Side-chain replacements in an Fv against an exodeoxyribonuclease X-like domain protein

The target is a bacterial exodeoxyribonuclease X-like C-terminal domain-containing protein: MSSNGSPVTGVIDENLVIIDFGKYEGKTVEQIAELDPVFYDRLASEKENGIFAIRRHRDKTFRLYLNPLSMMDH

The starting antibody Fv is: VH: QVQLVQSGAEVKKPGASVKVSCKAFGYNFTKHVIHWVRQAPGQGLEWVGWIYPRRGLTRYAQKFQGRVTMTRDTSISTAYMELSRLRSDDTAVYYCARENFIWSGTLDSWGQGTMVTVSS VL: DIQMTQSPSSVSASVGDRVTIACQASQYIGDWLNWYQQRPGKAPQLLIYKSDILESGVPSRFSGSGSGTDFTLTINSLQPEDFATYYCQQSDSTPLTFGGGTKLEIK

Here is the predicted structure of the unmutated complex.
């Protein structure tokens, strides 16, 4: 693992973060990086814009979800 | 308002090349994949390929591989499609279309089209 | 490649009619199916995505249904501006593929 973290998930391991929206709902971020590098790059480029957020899930995994307030104009 | 404005109609001879431009307005050009779709007169829609402007990554339909090149200039929010070794069955209206940010493969805004006529 | 088959290729109808257009994919595509309207001389416009979600600004008389391989576009209470050609398109994988179109003509 990179000590600088993931461009999408930060310090959280990409194989522990499951996307909760869009075409790849239910896939891990690690899987998305292989399946659709363009969508992965899009997620990375929007990390600092608050478009999505990561929340802890009950099974020690995490969910990547769209922030409803930041997505009002999309 | 999201708008894609394409370059004007082109008339070409067989064997020539054509380069069509697509200028984007009203959104962040780098955030959305741009697709190219063509329509021969009286016919349906045929996917040519896409470009992702942020990285310049492309994918082309197999029948165009080796004859099509998609590029962009992010400083002027413009995508380009160049088709070489033109033949009469390349006569079509060529559209650029913006991919939705969330729904990959969904084309939520289209340019007005560019007629390319290939005749001897 | 995923082949998309539309039927009928054309339909003649009157203002106020209900029209149904079918689309079939050659393999399972879940609900990754879009519908476009193309008026004569104009670019296509997105009507419906993900099988049944209306694009912003699309009148509620348009509806979509289906999943897997069989999909339907329905126009309730047809209006004069609805006379156009309609295309389905799968968004499951590249190459993106379109149905052959259904031309809706005034009776």
């Amino acid at each position: 693992m990179s000590s600088n973290g993931s461009p999408v998930t930060g310090v959280i391991d990409e194989n522990l973060v499951i996307i909760d929206f869009g075409k790849y709902e239910g896939k891990t971020v690690e899987q998305i990086a292989e399946l659709d590098p363009v969508f992965y790059d899009r997620l990375a480029s929007e990390k600092e814009n608050g478009i999505f957020a990561i929340r802890r899930h009950r099974d020690k995994t995490f969910r990547l979800y769209l922030n409803p307030l930041s997505m009002m104009d999309h | 308002q999201v708008q894609l404005v394409q370059s004007g109609a082109e008339v070409k001879k067989p064997g020539a090349s054509v380069k069509v431009s697509c200028k984007a307005f009203g959104y962040n050009f780098t955030k959305h994949v741009i697709h190219w779709v063509r329509q021969a007169p009286g016919q349906g829609l045929e996917w040519v390929g896409w470009i992702y402007p942020r990285r310049g990554l492309t994918r082309y339909a197999q029948k165009f591989q080796g004859r099509v090149t998609m590029t962009r200039d992010t400083s002027i929010s413009t995508a380009y499609m160049e088709l070489s070794r033109l033949r009469s069955d390349d006569t079509a209206v060529y559209y650029c279309a913006r991919e939705n940010f969330i729904w990959s493969g969904t084309l939520d805004s289209w340019g007005q089209g560019t007629m390319v006529t290939v005749s001897s | 490649d995923i082949q998309m088959t539309q039927s009928p290729s054309s339909v003649s109808a009157s203002v106020g009619d209900r029209v149904t257009i079918a689309c079939q994919a050659s393999q399972y595509i879940g609900d990754w199916l879009n519908w476009y309207q193309q008026r004569p001389g104009k670019a296509p416009q997105l009507l419906i995505y993900k099988s049944d979600i209306l694009e912003s600004g699309v009148p509620s008389r348009f509806s979509g249904s289906g999943s897997g391989t069989d999909f339907t576009l329905t126009i309730n209470s047809l209006q004069p501006e609805d006379f156009a050609t309609y295309y389905c398109q799968q968004s499951d994988s590249t190459p993106l593929t379109f149905g052959g179109g259904t031309k809706l003509e005034i009776k």

The site combines a helical face, carrying target V38, D41, R42, S45 and E46, with a loop at F21 to Y24 and a strand bearing L66. VH CDR-H2 sits against target V38 and D41, CDR-H3 reaches from the helix to the loop, and VL gathers around target K23. Numbering runs sequentially along each chain, without an antibody scheme. All structures and effects on binding here are computed, not measured.

Judged against the starting design, VH F101D is predicted to bind far more weakly. In CDR-H3, the phenylalanine lies against target R42 and E46, with a backbone hydrogen bond to R42. The variant has no reliable pose, but it probably suffers both from losing the ring and from bringing a negative charge near target E46.

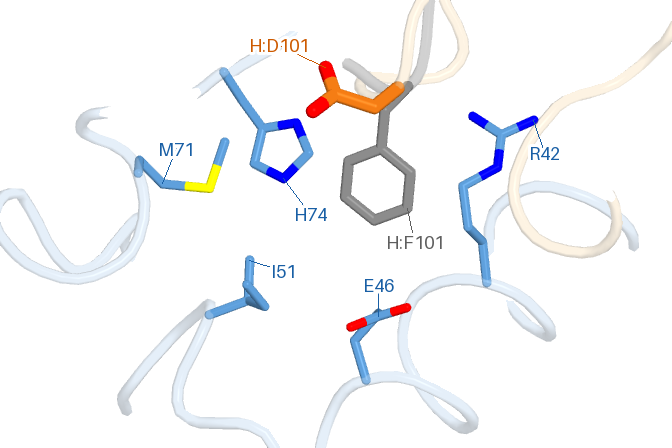
VH F101D is overlaid on the earlier pose, with the old side chain gray, the new one orange and target residues, including R42 and E46, blue. Here and below, any dashes link polar atoms that lie close in one sampled model; the discussion ignores those that don't recur across predictions.

After VH R54N, the binder is expected to show a large loss in affinity. This CDR-H2 arginine forms a salt bridge with target D41 and rests against S45. Asparagine is neutral and shorter, so it plausibly keeps neither contact, and the complex cannot be modelled with confidence.

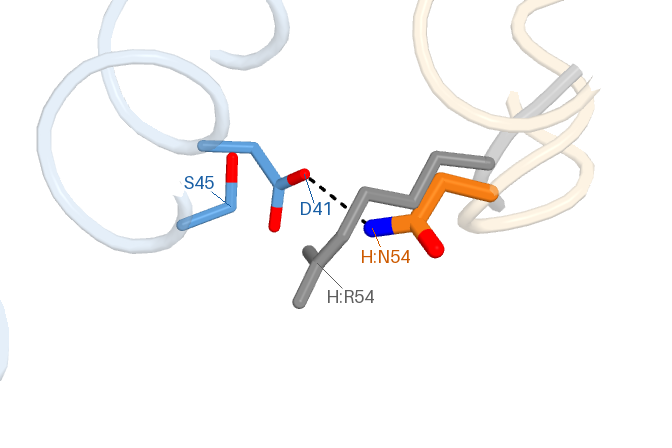
VH R54N is shown beside target D41 and S45.

If VL S93Q is tested, it should come out about level with the working design, which remains the starting Fv. Serine and glutamine alike only graze target K23 from CDR-L3, so the longer side chain seems to find nothing useful to do.

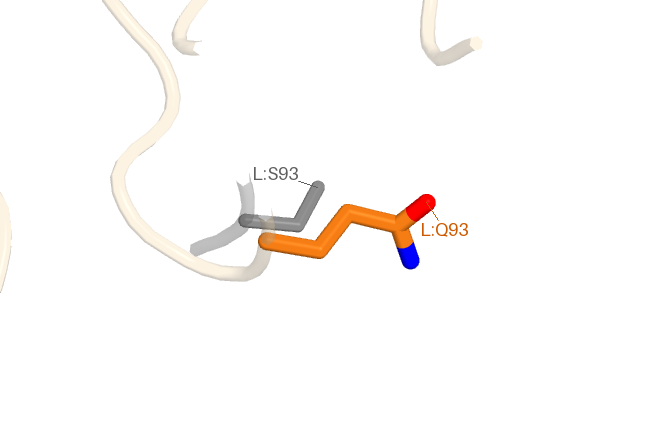
VL S93Q is shown with no target residue near enough to draw.

Compared with the working design, VH I102F confers diminished predicted binding. The CDR-H3 isoleucine fits against a hydrophobic patch of target F21, L66 and M71. Phenylalanine suits that chemistry, so its larger, flatter shape may be the problem, though the variant's placement is too uncertain to tell.

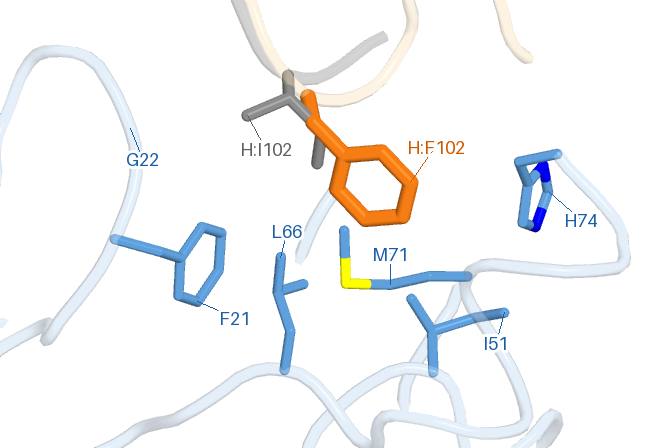
VH I102F is shown with target residues including F21, L66 and M71.

With VH F101W, the binder should gain affinity. Where phenylalanine touches target R42 and E46, tryptophan stays against R42 and reaches I51 and L66. The larger indole probably buries more hydrophobic surface, enough to offset the E46 contact and backbone hydrogen bond missing from this model. This variant becomes the working design.

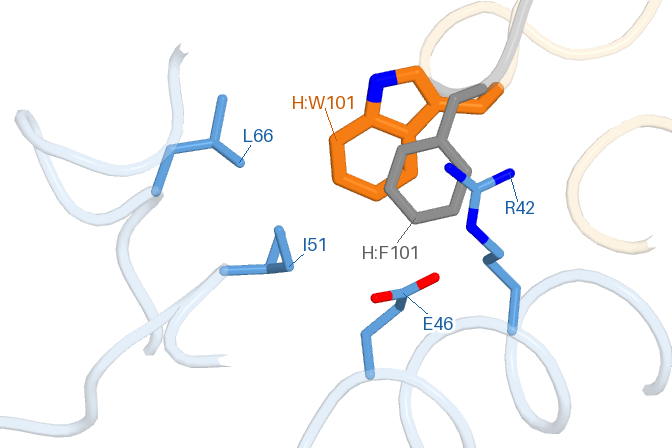
VH F101W is shown among target R42, E46, I51 and L66.

VH R54Y is predicted to come out far behind this new working design. Tyrosine offers bulk and a hydroxyl but cannot replace the salt bridge to target D41, and no dependable pose emerges. Size alone does not appear to be enough here.

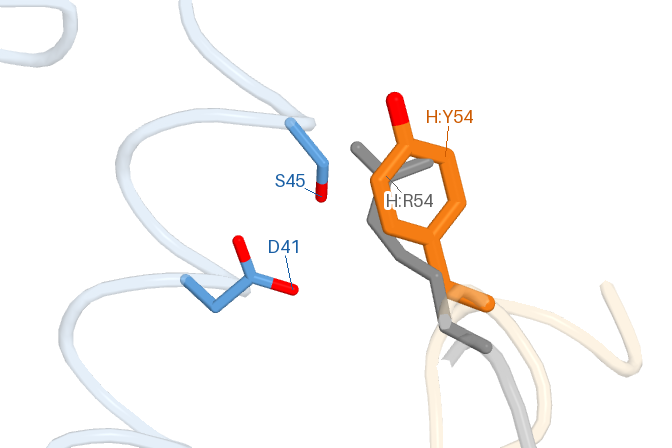
VH R54Y is shown next to target D41 and S45.

Against the working design, VH W101Y weakens modelled binding. Tyrosine touches target R42, E46 and H74, hydrogen bonds to E46 and makes a backbone hydrogen bond to R42. Elsewhere, VH S104 gains a hydrogen bond to target K23, and VL W32 meets target G22. However, the indole's contacts with target I51 and L66 are gone, suggesting that this hydrophobic packing is worth more than the added polar interactions.

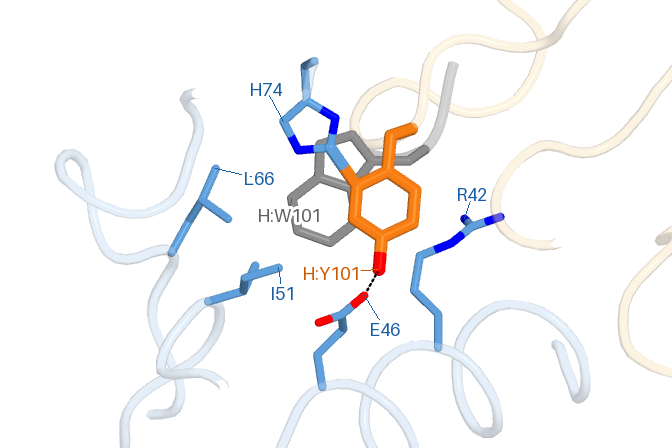
VH W101Y is shown with target R42, E46, I51, L66 and H74.

After VH Y52V, predicted affinity falls steeply. The CDR-H2 tyrosine lies over target V38 and D41 and hydrogen bonds to D41. No trustworthy pose is found with valine, which has no hydroxyl and is probably too short to cover that stretch of helix.

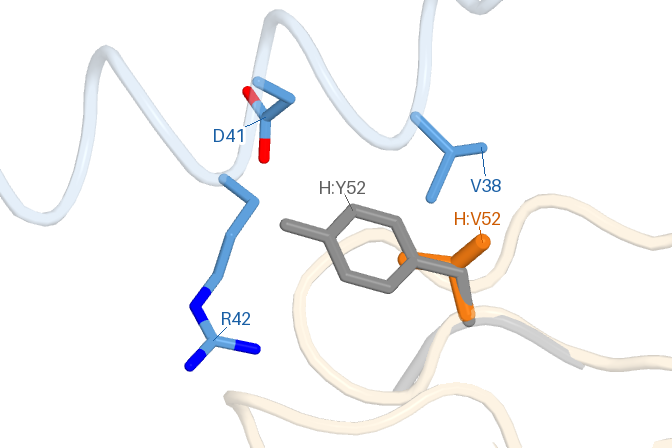
VH Y52V is superimposed on the earlier pose beside target V38, D41 and R42.

Put to the test, VH R54L should fall far behind the working design. Leucine can mimic part of arginine's aliphatic stem, but it has no charged tip for target D41. That is the likely cost, although the variant gives no convincing complex to inspect.

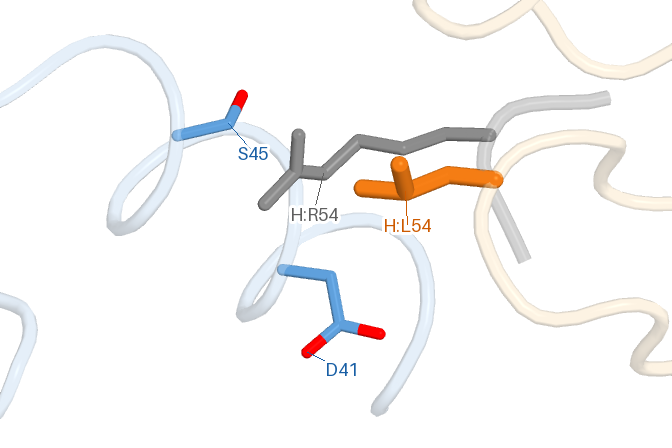
VH R54L is shown near target D41 and S45.

Relative to the working design, VH R54I confers greatly diminished predicted binding. The salt bridge to target D41 is again impossible and the pose uncertain. Since isoleucine and leucine fare alike, lost charge and reach seem more important than where the side chain branches.

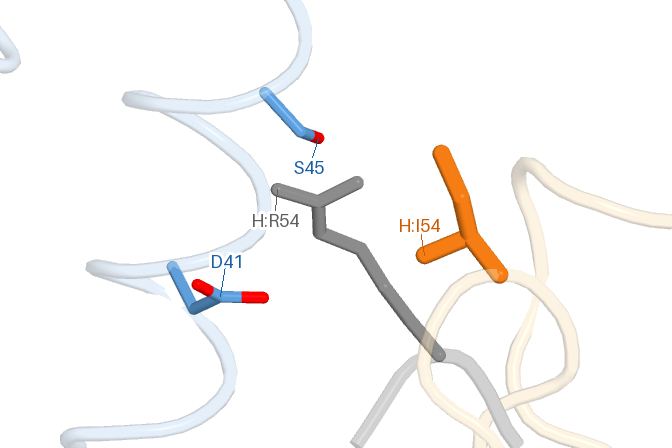
VH R54I is shown alongside target D41 and S45.

Following VH Y52M, the binder is expected to lose much of its affinity, and its position on the target is unresolved. Methionine is longer and more flexible than valine, yet supplies neither a ring against target V38 nor a hydroxyl for D41. These variants do not separate the value of those two features.

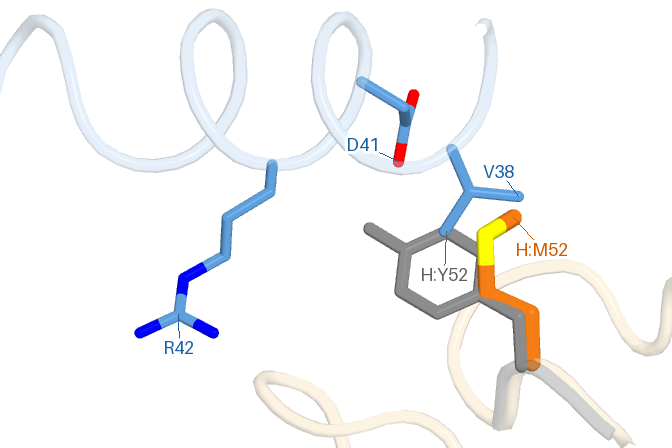
VH Y52M is laid onto the earlier pose with target V38, D41 and R42.

If VH W101M is tested, it should trail the working design by a wide margin. Methionine settles against target E46 in place of R42, I51 and L66. Target G22 also loses its contact with VH W103 while gaining one with VL W32. A slender, flexible chain apparently cannot fill the space the indole occupies.

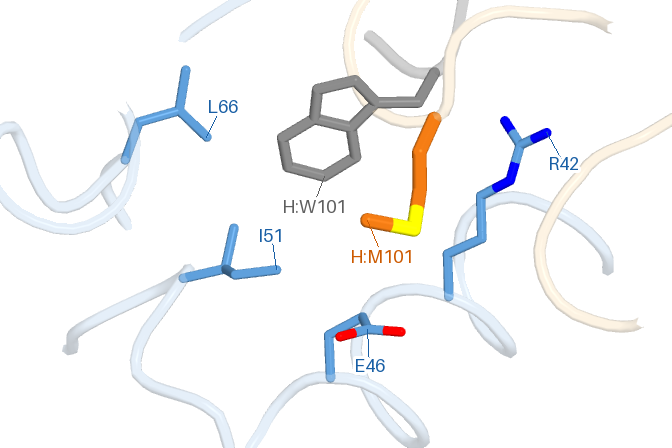
VH W101M is shown among target R42, E46, I51 and L66.

Judged against the working design, VL W32F improves predicted binding. Either ring leans on target K23 from CDR-L1, so the local contacts do not explain the gain. VH S104 picks up a hydrogen bond to target R42, which may mean that the smaller ring lets CDR-H3 settle differently. The replacement joins VH F101W in the working design.

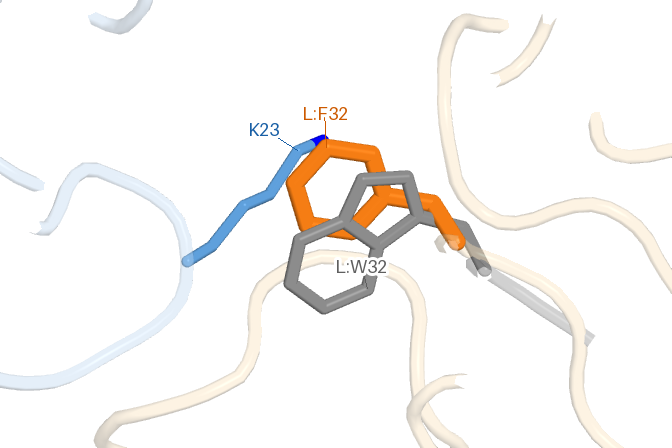
VL W32F is shown against target K23.

After VH I102P, the computed affinity drops sharply. In the current working design, the isoleucine lies against target G22. Proline removes the backbone NH and restricts the main chain, which could distort CDR-H3 where it meets the target loop, but there is no reliable pose to confirm this.

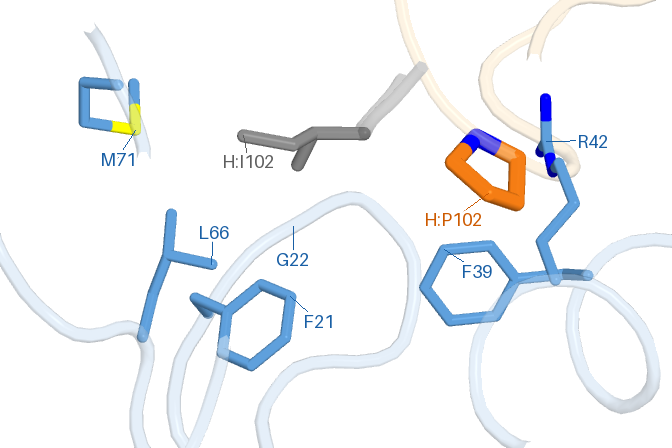
VH I102P is overlaid on the earlier pose near target residues including F21, G22 and L66.

VH R54H should come out behind the working design. Histidine only brushes target D41 and S45, where arginine makes a salt bridge and packs closely. The predicted loss is milder than with asparagine, tyrosine, leucine or isoleucine, but a short, mostly neutral imidazole still seems a poor substitute.

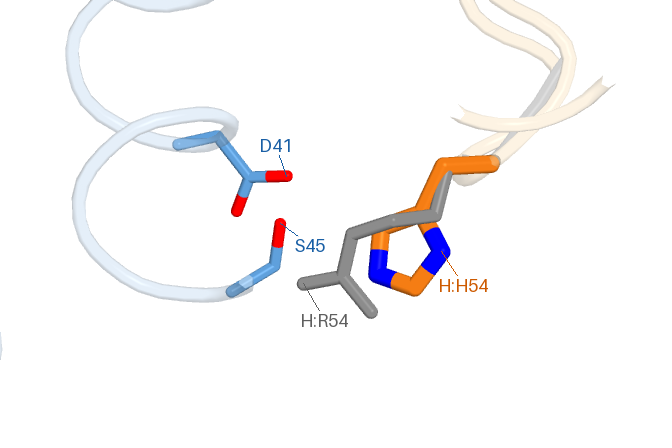
VH R54H is shown with target D41 and S45.

Set against the working design, VH S104P confers greatly improved predicted binding. In CDR-H3, serine's hydrogen bonds to target D36 and R42 give way to proline packing against K23 and Y24. Target R42 also changes partners, losing its salt bridge with VH E99, its contact with VH Y52 and its backbone hydrogen bond with VH W101. It gains packing and a backbone hydrogen bond with VH K31, despite their like charges. Proline may both add nonpolar contact and stiffen the loop in a useful shape, though neither effect can be separated from the rearrangement. The replacement is kept.

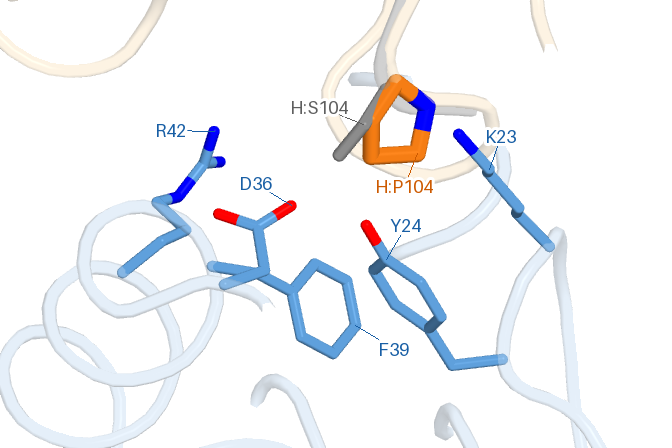
VH S104P is shown with target K23, Y24, D36, F39 and R42.

The best design overall carries VH F101W, VH S104P and VL W32F, and is predicted to bind far better than the start: VH: QVQLVQSGAEVKKPGASVKVSCKAFGYNFTKHVIHWVRQAPGQGLEWVGWIYPRRGLTRYAQKFQGRVTMTRDTSISTAYMELSRLRSDDTAVYYCARENWIWPGTLDSWGQGTMVTVSS VL: DIQMTQSPSSVSASVGDRVTIACQASQYIGDFLNWYQQRPGKAPQLLIYKSDILESGVPSRFSGSGSGTDFTLTINSLQPEDFATYYCQQSDSTPLTFGGGTKLEIK

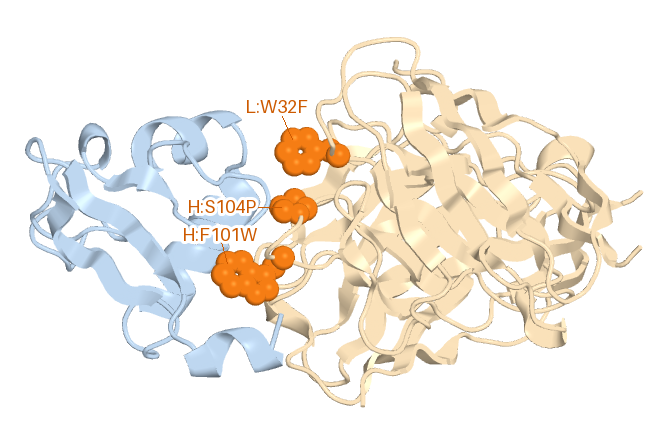
The final complex is shown with the target pale blue, the binder pale orange, and VH W101, VH P104 and VL F32 as orange spheres.

Against this target, the predictions favor a large hydrophobic aromatic at VH 101, where tryptophan in the final model contacts target F21, F39, R42, L43 and L66. Beside it, they favor isoleucine at VH 102, which packs against target F21 and L66 and pairs its backbone with that of K23. The target loop is best served by proline at VH 104 and phenylalanine at VL 32, while VL S91 and D92 make backbone hydrogen bonds to target K23. On the helix, target D41 appears to want a long cation at VH 54 and tyrosine at VH 52, accompanied by a salt bridge from the unvaried VH R55.

The predictions argue against neutral residues at VH 54, nonaromatic ones at VH 52, smaller or acidic ones at VH 101, and phenylalanine or proline at VH 102. In CDR-H3, they tend to favor well-fitted nonpolar packing over extra side-chain hydrogen bonds.